Designing a nanobody against the signal recognition particle of Rhizobium sp. 60-20

Target sequence: MVILTVGMLGISTPCLAKDSGNLAMQLGRTLAAEQICDLTFDPDAIANFIKKNVPENDMEFSDLVSGSTVLTQSGAQSMSASSKVAFCTQEERVAHSLGFIK

Starting nanobody, the binder (both chains are numbered sequentially, not by an antibody scheme): EVQLVESGGGLVQPGGSLRLSCAASGRTFSDYVVGWFRQAPGKGRELVASINDDGSSTYYPDSVEGRFTISRDNAKRMVYLQMNSLRAEDTAVYYCAAQNLDGDTPDQVYWGQGTQVTVSS

All structures and binding effects described here are computed predictions, not measurements.

1. Q: Binder Val33, in CDR1, rests against the target's helical Leu71, Ser74 and Gly75. If Val33Gln were the only difference from the starting design, would predicted binding remain the same? A: No, it would decrease. Glutamine keeps the Leu71 contact and hydrogen bonds to the backbone of Leu71 and Gly75, but leaves Ser74. In this setting, those bonds may not repay the cost of confining a flexible, polar side chain.

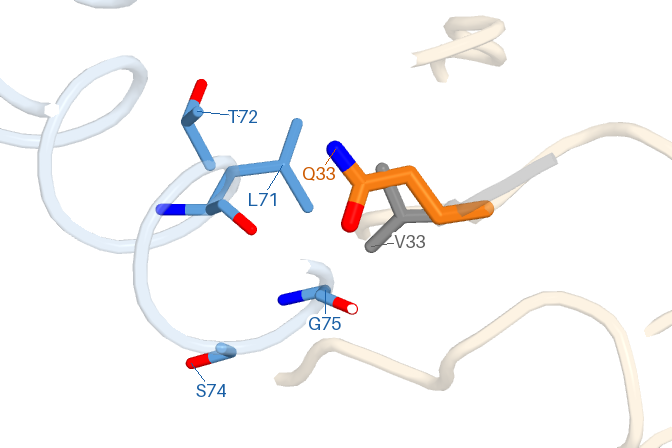
Val33Gln beside target Leu71, Thr72, Ser74 and Gly75, with the old side chain gray, the new one orange and target residues blue. Here and below, any dashes link polar atoms that lie close in one sampled model; only those that persist from model to model count as bonds in the text.

2. Q: Binder Gly103, in CDR3, has no stable contact with the target. Should the Gly103Glu variant be considered a predicted downgrade from the running best? A: No, it is essentially a lateral move. Glutamate only grazes target Arg29, probably too loosely for their opposite charges to matter.

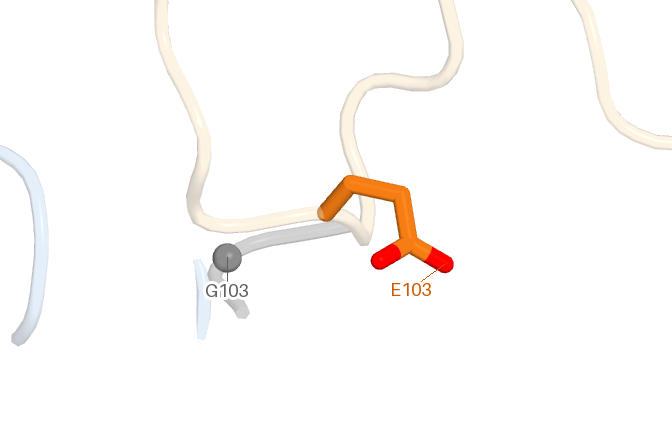
Gly103Glu, with the old binder overlaid on the new pose and no target residue near enough to draw.

3. Q: In the binder's CDR3, Gln99 hydrogen bonds to target Thr72, and Gly103 is free. Leu101 lies against target Thr72, Gly75, Met79 and Phe87, its backbone bonding to Arg29. True or false: Gln99Trp, Leu101Phe and Gly103Asp together would boost predicted affinity. A: False; it falls sharply. The variant cannot be placed on the target with confidence, so no new contacts can be read. The aromatic rings may crowd the loop, but no single mutation can be blamed.

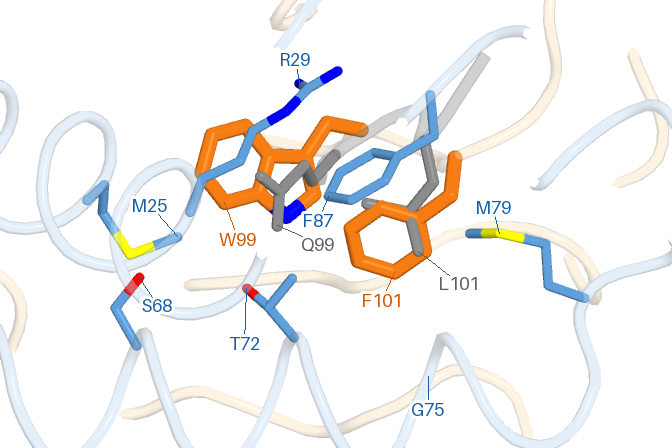
Leu101Phe and Gln99Trp with target Met25, Arg29, Ser68, Thr72, Gly75, Met79 and Phe87.

4. Q: Could you tell me whether Gly103Ser, at that same unengaged binder glycine, improves predicted affinity? A: No, it is steady. The small serine reaches target Ala86, but this contact seems too peripheral to count.

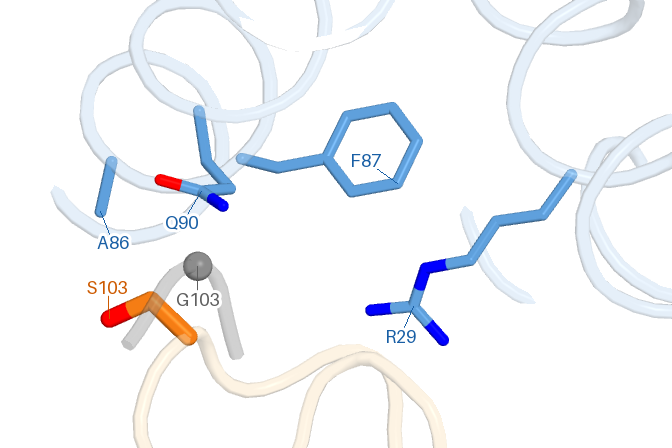
Gly103Ser near target Arg29, Ala86, Phe87 and Gln90.

5. Q: Binder Val109, late in CDR3, touches target Met25. Assess whether the Val109Pro variant is likely to gain or lose predicted affinity. A: It is likely to gain, and becomes the running best. Proline keeps the Met25 contact, although binder Phe37 loses its own. Binder Gln99 now meets target Leu71, and binder Leu101 meets Ala76. Proline's ring restricts the backbone, so it may hold the loop in a shape that suits the target.

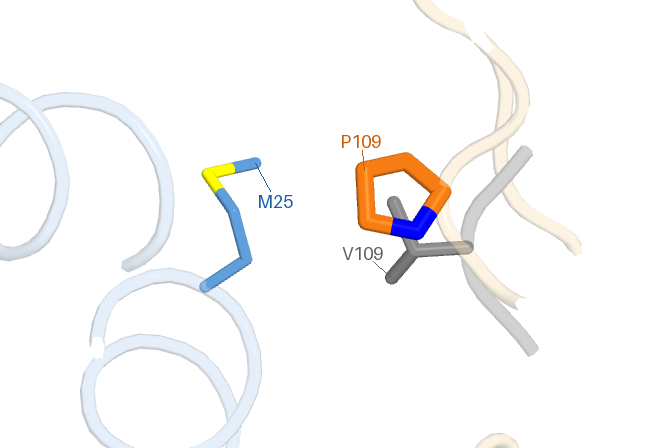
Val109Pro beside target Met25.

6. Q: Binder Thr105, in CDR3, makes no lasting target contact. If Thr105Gly were the only difference from the running best, would predicted binding remain the same? A: Yes, it would. Glycine makes no contact either, which suggests the side chain is dispensable here. Binder Phe37 regains target Met25 and binder Asn52 hydrogen bonds to target Ser78, without net benefit.

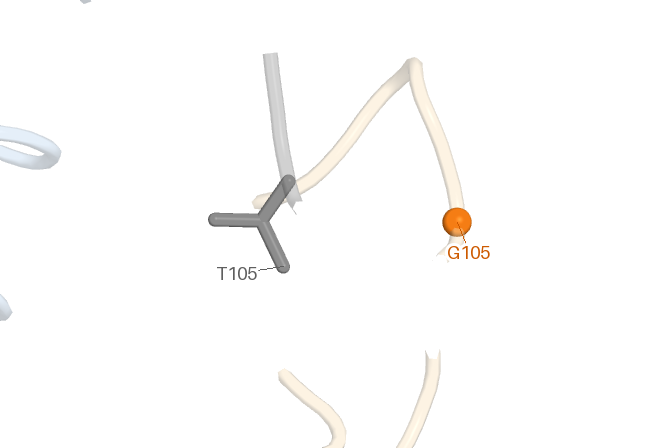
Thr105Gly, with the old binder overlaid on the new pose and no target residue within drawing range.

7. Q: Binder Leu101 now nestles among target Thr72, Gly75, Ala76, Met79 and Phe87. Should the Leu101Ser variant be considered a predicted downgrade? A: No, it is essentially a lateral move, and leucine stays. Serine only brushes target Arg29, Met79, Ser83 and Phe87. The contacts do not explain why giving up so much nonpolar packing costs so little.

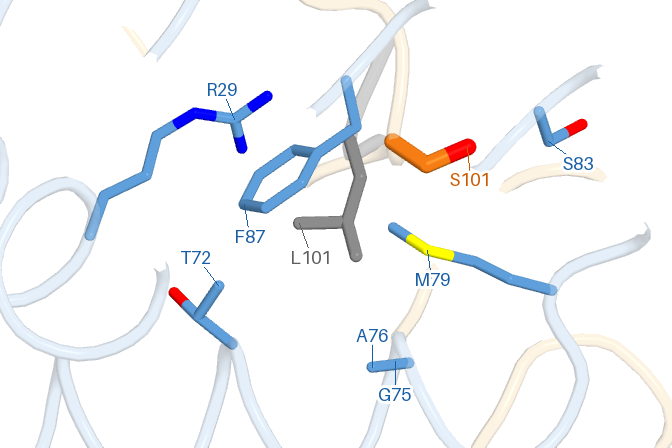
Leu101Ser with target Arg29, Thr72, Gly75, Ala76, Met79, Ser83 and Phe87.

8. Q: True or false: Leu101Val, replacing the same binder leucine in that largely nonpolar patch, would boost predicted affinity. A: False; it goes down. Valine retains only target Gly75 and Met79. Since serine is tolerated, lost packing cannot be the whole reason. Valine branches at the beta carbon, next to the backbone, which may disfavor this loop's shape.

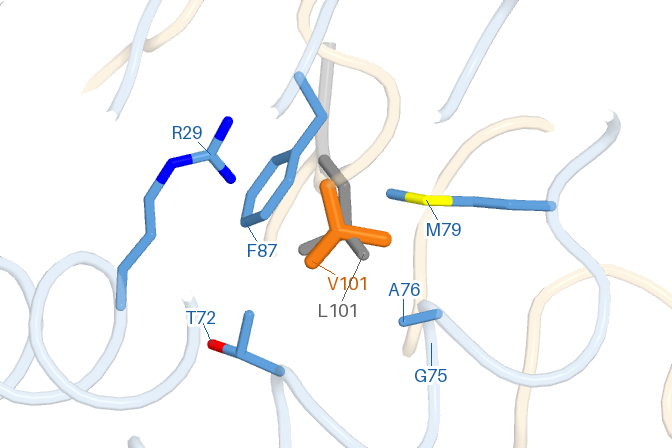
Leu101Val with target Arg29, Thr72, Gly75, Ala76, Met79 and Phe87.

9. Q: In the running best, binder Gly103 just skims target Arg29. I would like to know whether Gly103Lys improves predicted affinity. A: No, it is steady, so glycine remains. The lysine's backbone hydrogen bonds to Arg29, and binder Asn52 bonds to target Ser78. With acidic, small and basic replacements all neutral, the side chain at 103 seems to matter little.

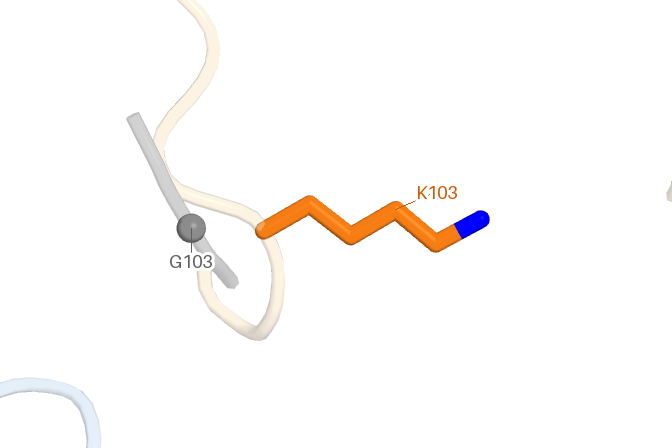
Gly103Lys, with no target residue close enough to show.

10. Q: Binder Ser57, in CDR2, touches target Gln77. Binder Gln99 touches target Leu71 and bonds to Thr72, while binder Thr105 is free. Assess whether the variant with Ser57Thr, Gln99Pro and Thr105Val is likely to gain or lose predicted affinity. A: It is likely to lose a great deal. Thr57 hydrogen bonds to Gln77 and Val105 grazes target Gln90. Pro99 keeps Leu71 but cannot bond to Thr72, and binder Leu101 slips off target Thr72 and Ala76. Proline may distort the start of CDR3, though this variant does not isolate it.

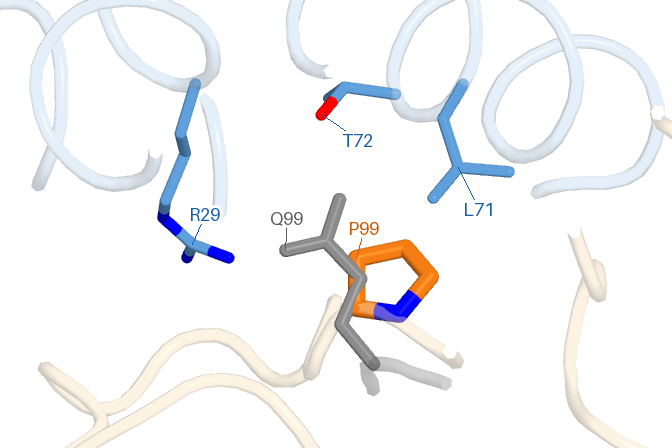
Gln99Pro with target Arg29, Leu71 and Thr72.

11. Q: In the binder's CDR3, Asn100 lightly touches target Arg29, while Thr105 and Asp107 have no stable partner. If Asn100Ser, Thr105Gly and Asp107Arg were the only differences from the running best, would predicted binding remain the same? A: No, it would increase, and all three are carried forward. The backbones of Ser100 and Gly105 hydrogen bond to target Arg29 and Gln90, respectively. Arg107 forms a salt bridge with target Glu91, bonds to Thr30 and the Gln26 backbone, and lies along Arg29, Gln90 and Val94. Its long, positive side chain plausibly gains enough from these to offset the like charge of Arg29. Thr105Gly alone is neutral, but the credit cannot be divided further.

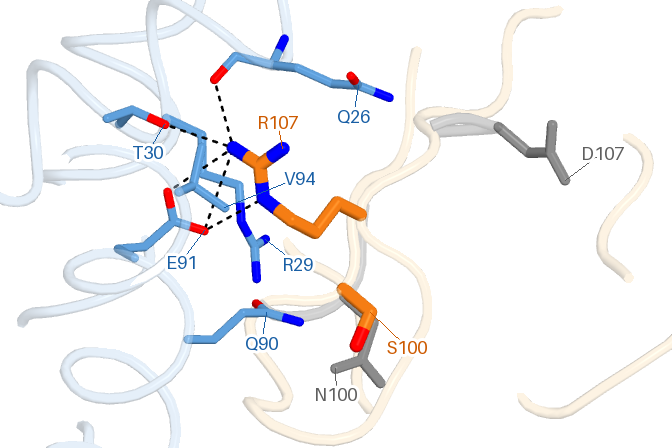
Asp107Arg and Asn100Ser with target Gln26, Arg29, Thr30, Gln90, Glu91 and Val94, the old binder overlaid on the new pose.

12. Q: Binder Ser56, in CDR2, grazes target Ser78, binder Gly105 bonds to target Gln90, and binder Arg107 holds its network around target Glu91. Should the variant with Ser56Thr, Gly105Arg and Arg107Gln be considered a predicted downgrade? A: Yes, a downgrade. Thr56 still only grazes Ser78. Arg105 takes over the Glu91 salt bridge, also close to target Arg29, while Gln107 merely leans on Arg29. The backbone bonds from binder positions 103 and 105 to Gln90 disappear. A salt bridge alone apparently cannot replace the wider network.

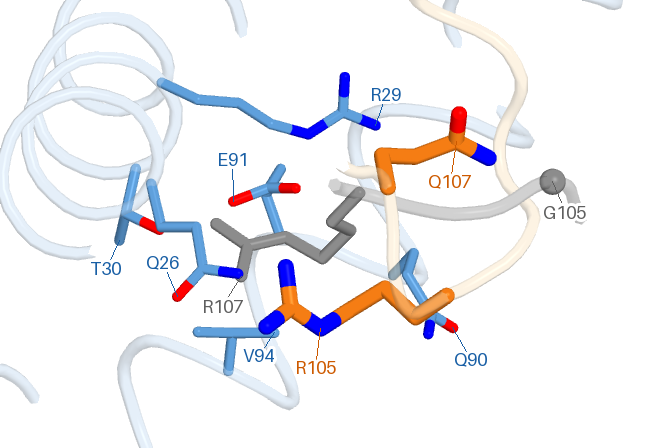
Arg107Gln and Gly105Arg with target Gln26, Arg29, Thr30, Gln90, Glu91 and Val94.

13. Q: Binder Val33 touches target Leu71 and Gly75, binder Ser57 now hydrogen bonds to target Gln77, and binder Arg107 pairs with target Glu91. True or false: Val33Thr, Ser57Thr and Arg107Asp together would boost predicted affinity. A: False; it goes down. Thr33 keeps valine's contacts, and Thr57 touches Gln77 without the bond. Asp107, short and charged like Glu91, finds no stable partner, and binder Gly103 again loses target Gln90. Removing the arginine is the likeliest cause, though it is not tested alone.

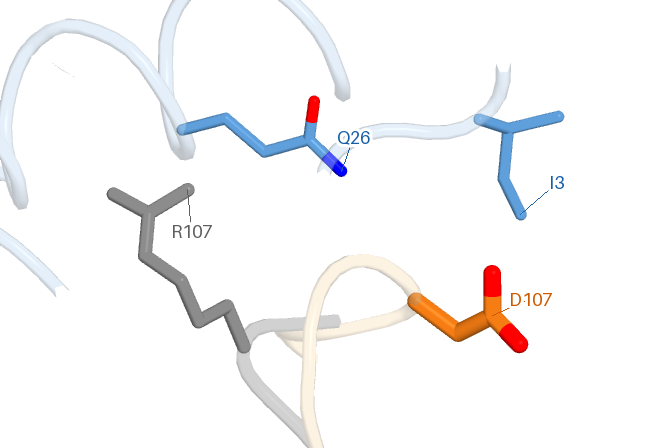
Arg107Asp with target Ile3 and Gln26, the old binder overlaid on the new pose.

14. Q: Binder Ser57 bonds to target Gln77, binder Leu101 occupies the patch around target Met79, and binder Gly103 bonds to target Gln90. Please tell me whether Ser57Thr, Leu101Ile and Gly103Ala together improve predicted affinity. A: No, it drops. Thr57 trades its bond for simple contact, Ile101 misses target Ala76, and Ala103 keeps Gln90 while adding Ala86. Binder Arg107 also loosens from target Gln26 and Gln90. Isoleucine is beta-branched like valine and may disturb the loop similarly, but the other mutations could contribute.

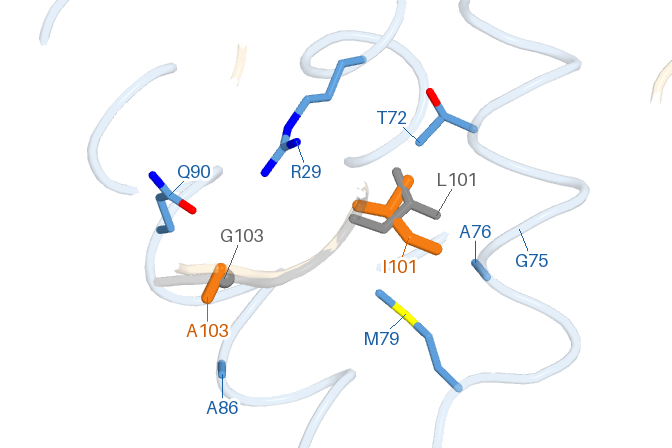
Leu101Ile and Gly103Ala with target Arg29, Thr72, Gly75, Ala76, Met79, Ala86 and Gln90.

15. Q: Binder Val33 still rests against target Leu71 and Gly75. Assess whether Val33Gln, made this time on the running best, is likely to gain or lose predicted affinity. A: It is likely to gain, and becomes the new running best. Gln33 itself touches only Leu71. Binder Leu47 now reaches Leu71 too, binder Pro109 meets target Gln26, and binder Ser57 bonds to the backbone of target Ser74 as binder Ser50 loses its bond to that residue. The same mutation is unfavorable in variant 1, so the remodelled CDR3 may allow a slightly different seating that accommodates glutamine.

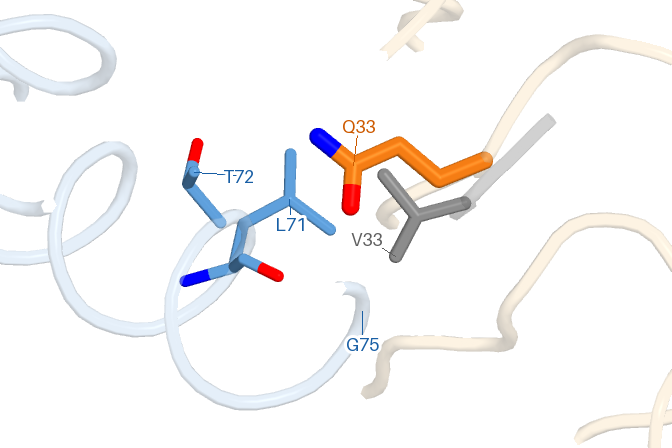
Val33Gln beside target Leu71, Thr72 and Gly75.

16. Q: Binder Val34, in CDR1, makes only glancing contact with target Leu71. If Val34Leu were the only difference from the running best, would predicted binding remain the same? A: No, it would decrease. Leucine gets no better hold on Leu71, and binder Leu101 loses target Ala76. This position usually faces a nanobody's core, so the extra bulk may shift the loops indirectly.

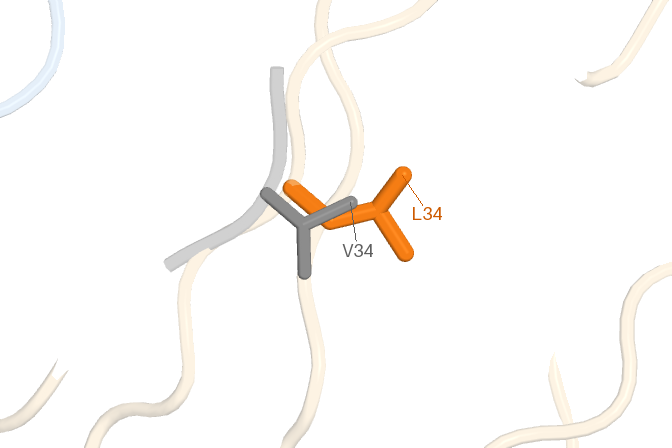
Val34Leu, with no target residue near enough to draw.

17. Q: Binder Ser50, in CDR2, lightly touches target Leu71 and Ser74. Should the Ser50Val variant be considered a predicted downgrade? A: Yes, a downgrade. Valine presses against both, and binder Gln33 and Gln99 gain contacts with Leu71. However, binder Phe37 and Leu47 lose Leu71, and binder Ser57 loses its bond to the Ser74 backbone. The larger side chain seems to displace neighbors that serve better.

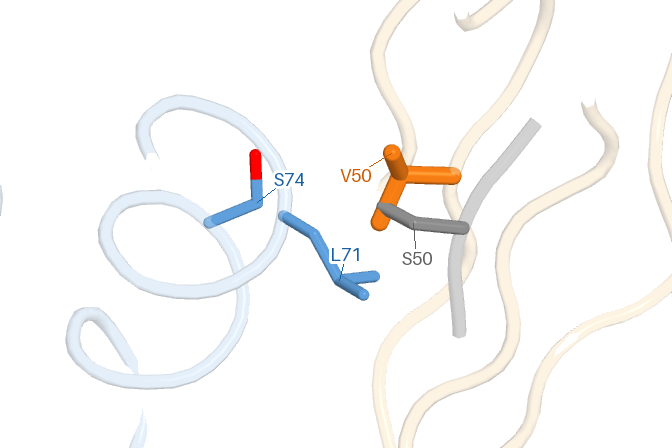
Ser50Val beside target Leu71 and Ser74.

The overall best is variant 15, which carries Val33Gln, Asn100Ser, Thr105Gly, Asp107Arg and Val109Pro. Its modelled interface is confident, and it is predicted to bind far better than the starting design.

Final sequence: EVQLVESGGGLVQPGGSLRLSCAASGRTFSDYQVGWFRQAPGKGRELVASINDDGSSTYYPDSVEGRFTISRDNAKRMVYLQMNSLRAEDTAVYYCAAQSLDGDGPRQPYWGQGTQVTVSS

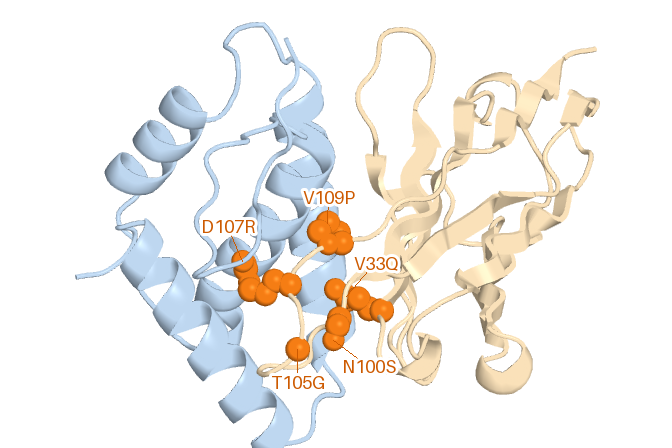
The final complex, with the target pale blue, the binder pale orange and the side chains that differ from the start as orange spheres.

The predictions favor a binder that covers the target's helical Met25, Leu64, Gly67, Val70 and Leu71 with nonpolar and aromatic side chains. Binder Phe37, Leu47, Tyr59 and Trp111 do this, although none is varied here. Around them, binder Gln39, Asn52 and Ser57 hydrogen bond to target Glu60, Ser78 and Ser74, respectively.

In the binder's CDR3, the predictions favor proline at 109, against target Met25, and arginine at 107, reaching target Glu91 and Thr30. The arginine is supported only in combination, alongside Ser100 and Gly105, whose backbones bond to target Arg29 and Gln90. Position 101 takes leucine or serine, and 103 is tolerant where tested alone. Glutamine at 33 helps only with the remodelled CDR3.

The predictions argue against beta-branched residues at binder position 101 and added bulk at 34 or 50. More tentatively, they argue against replacing Gln99, since both large losses include such a mutation. New contacts are best judged by what they displace elsewhere.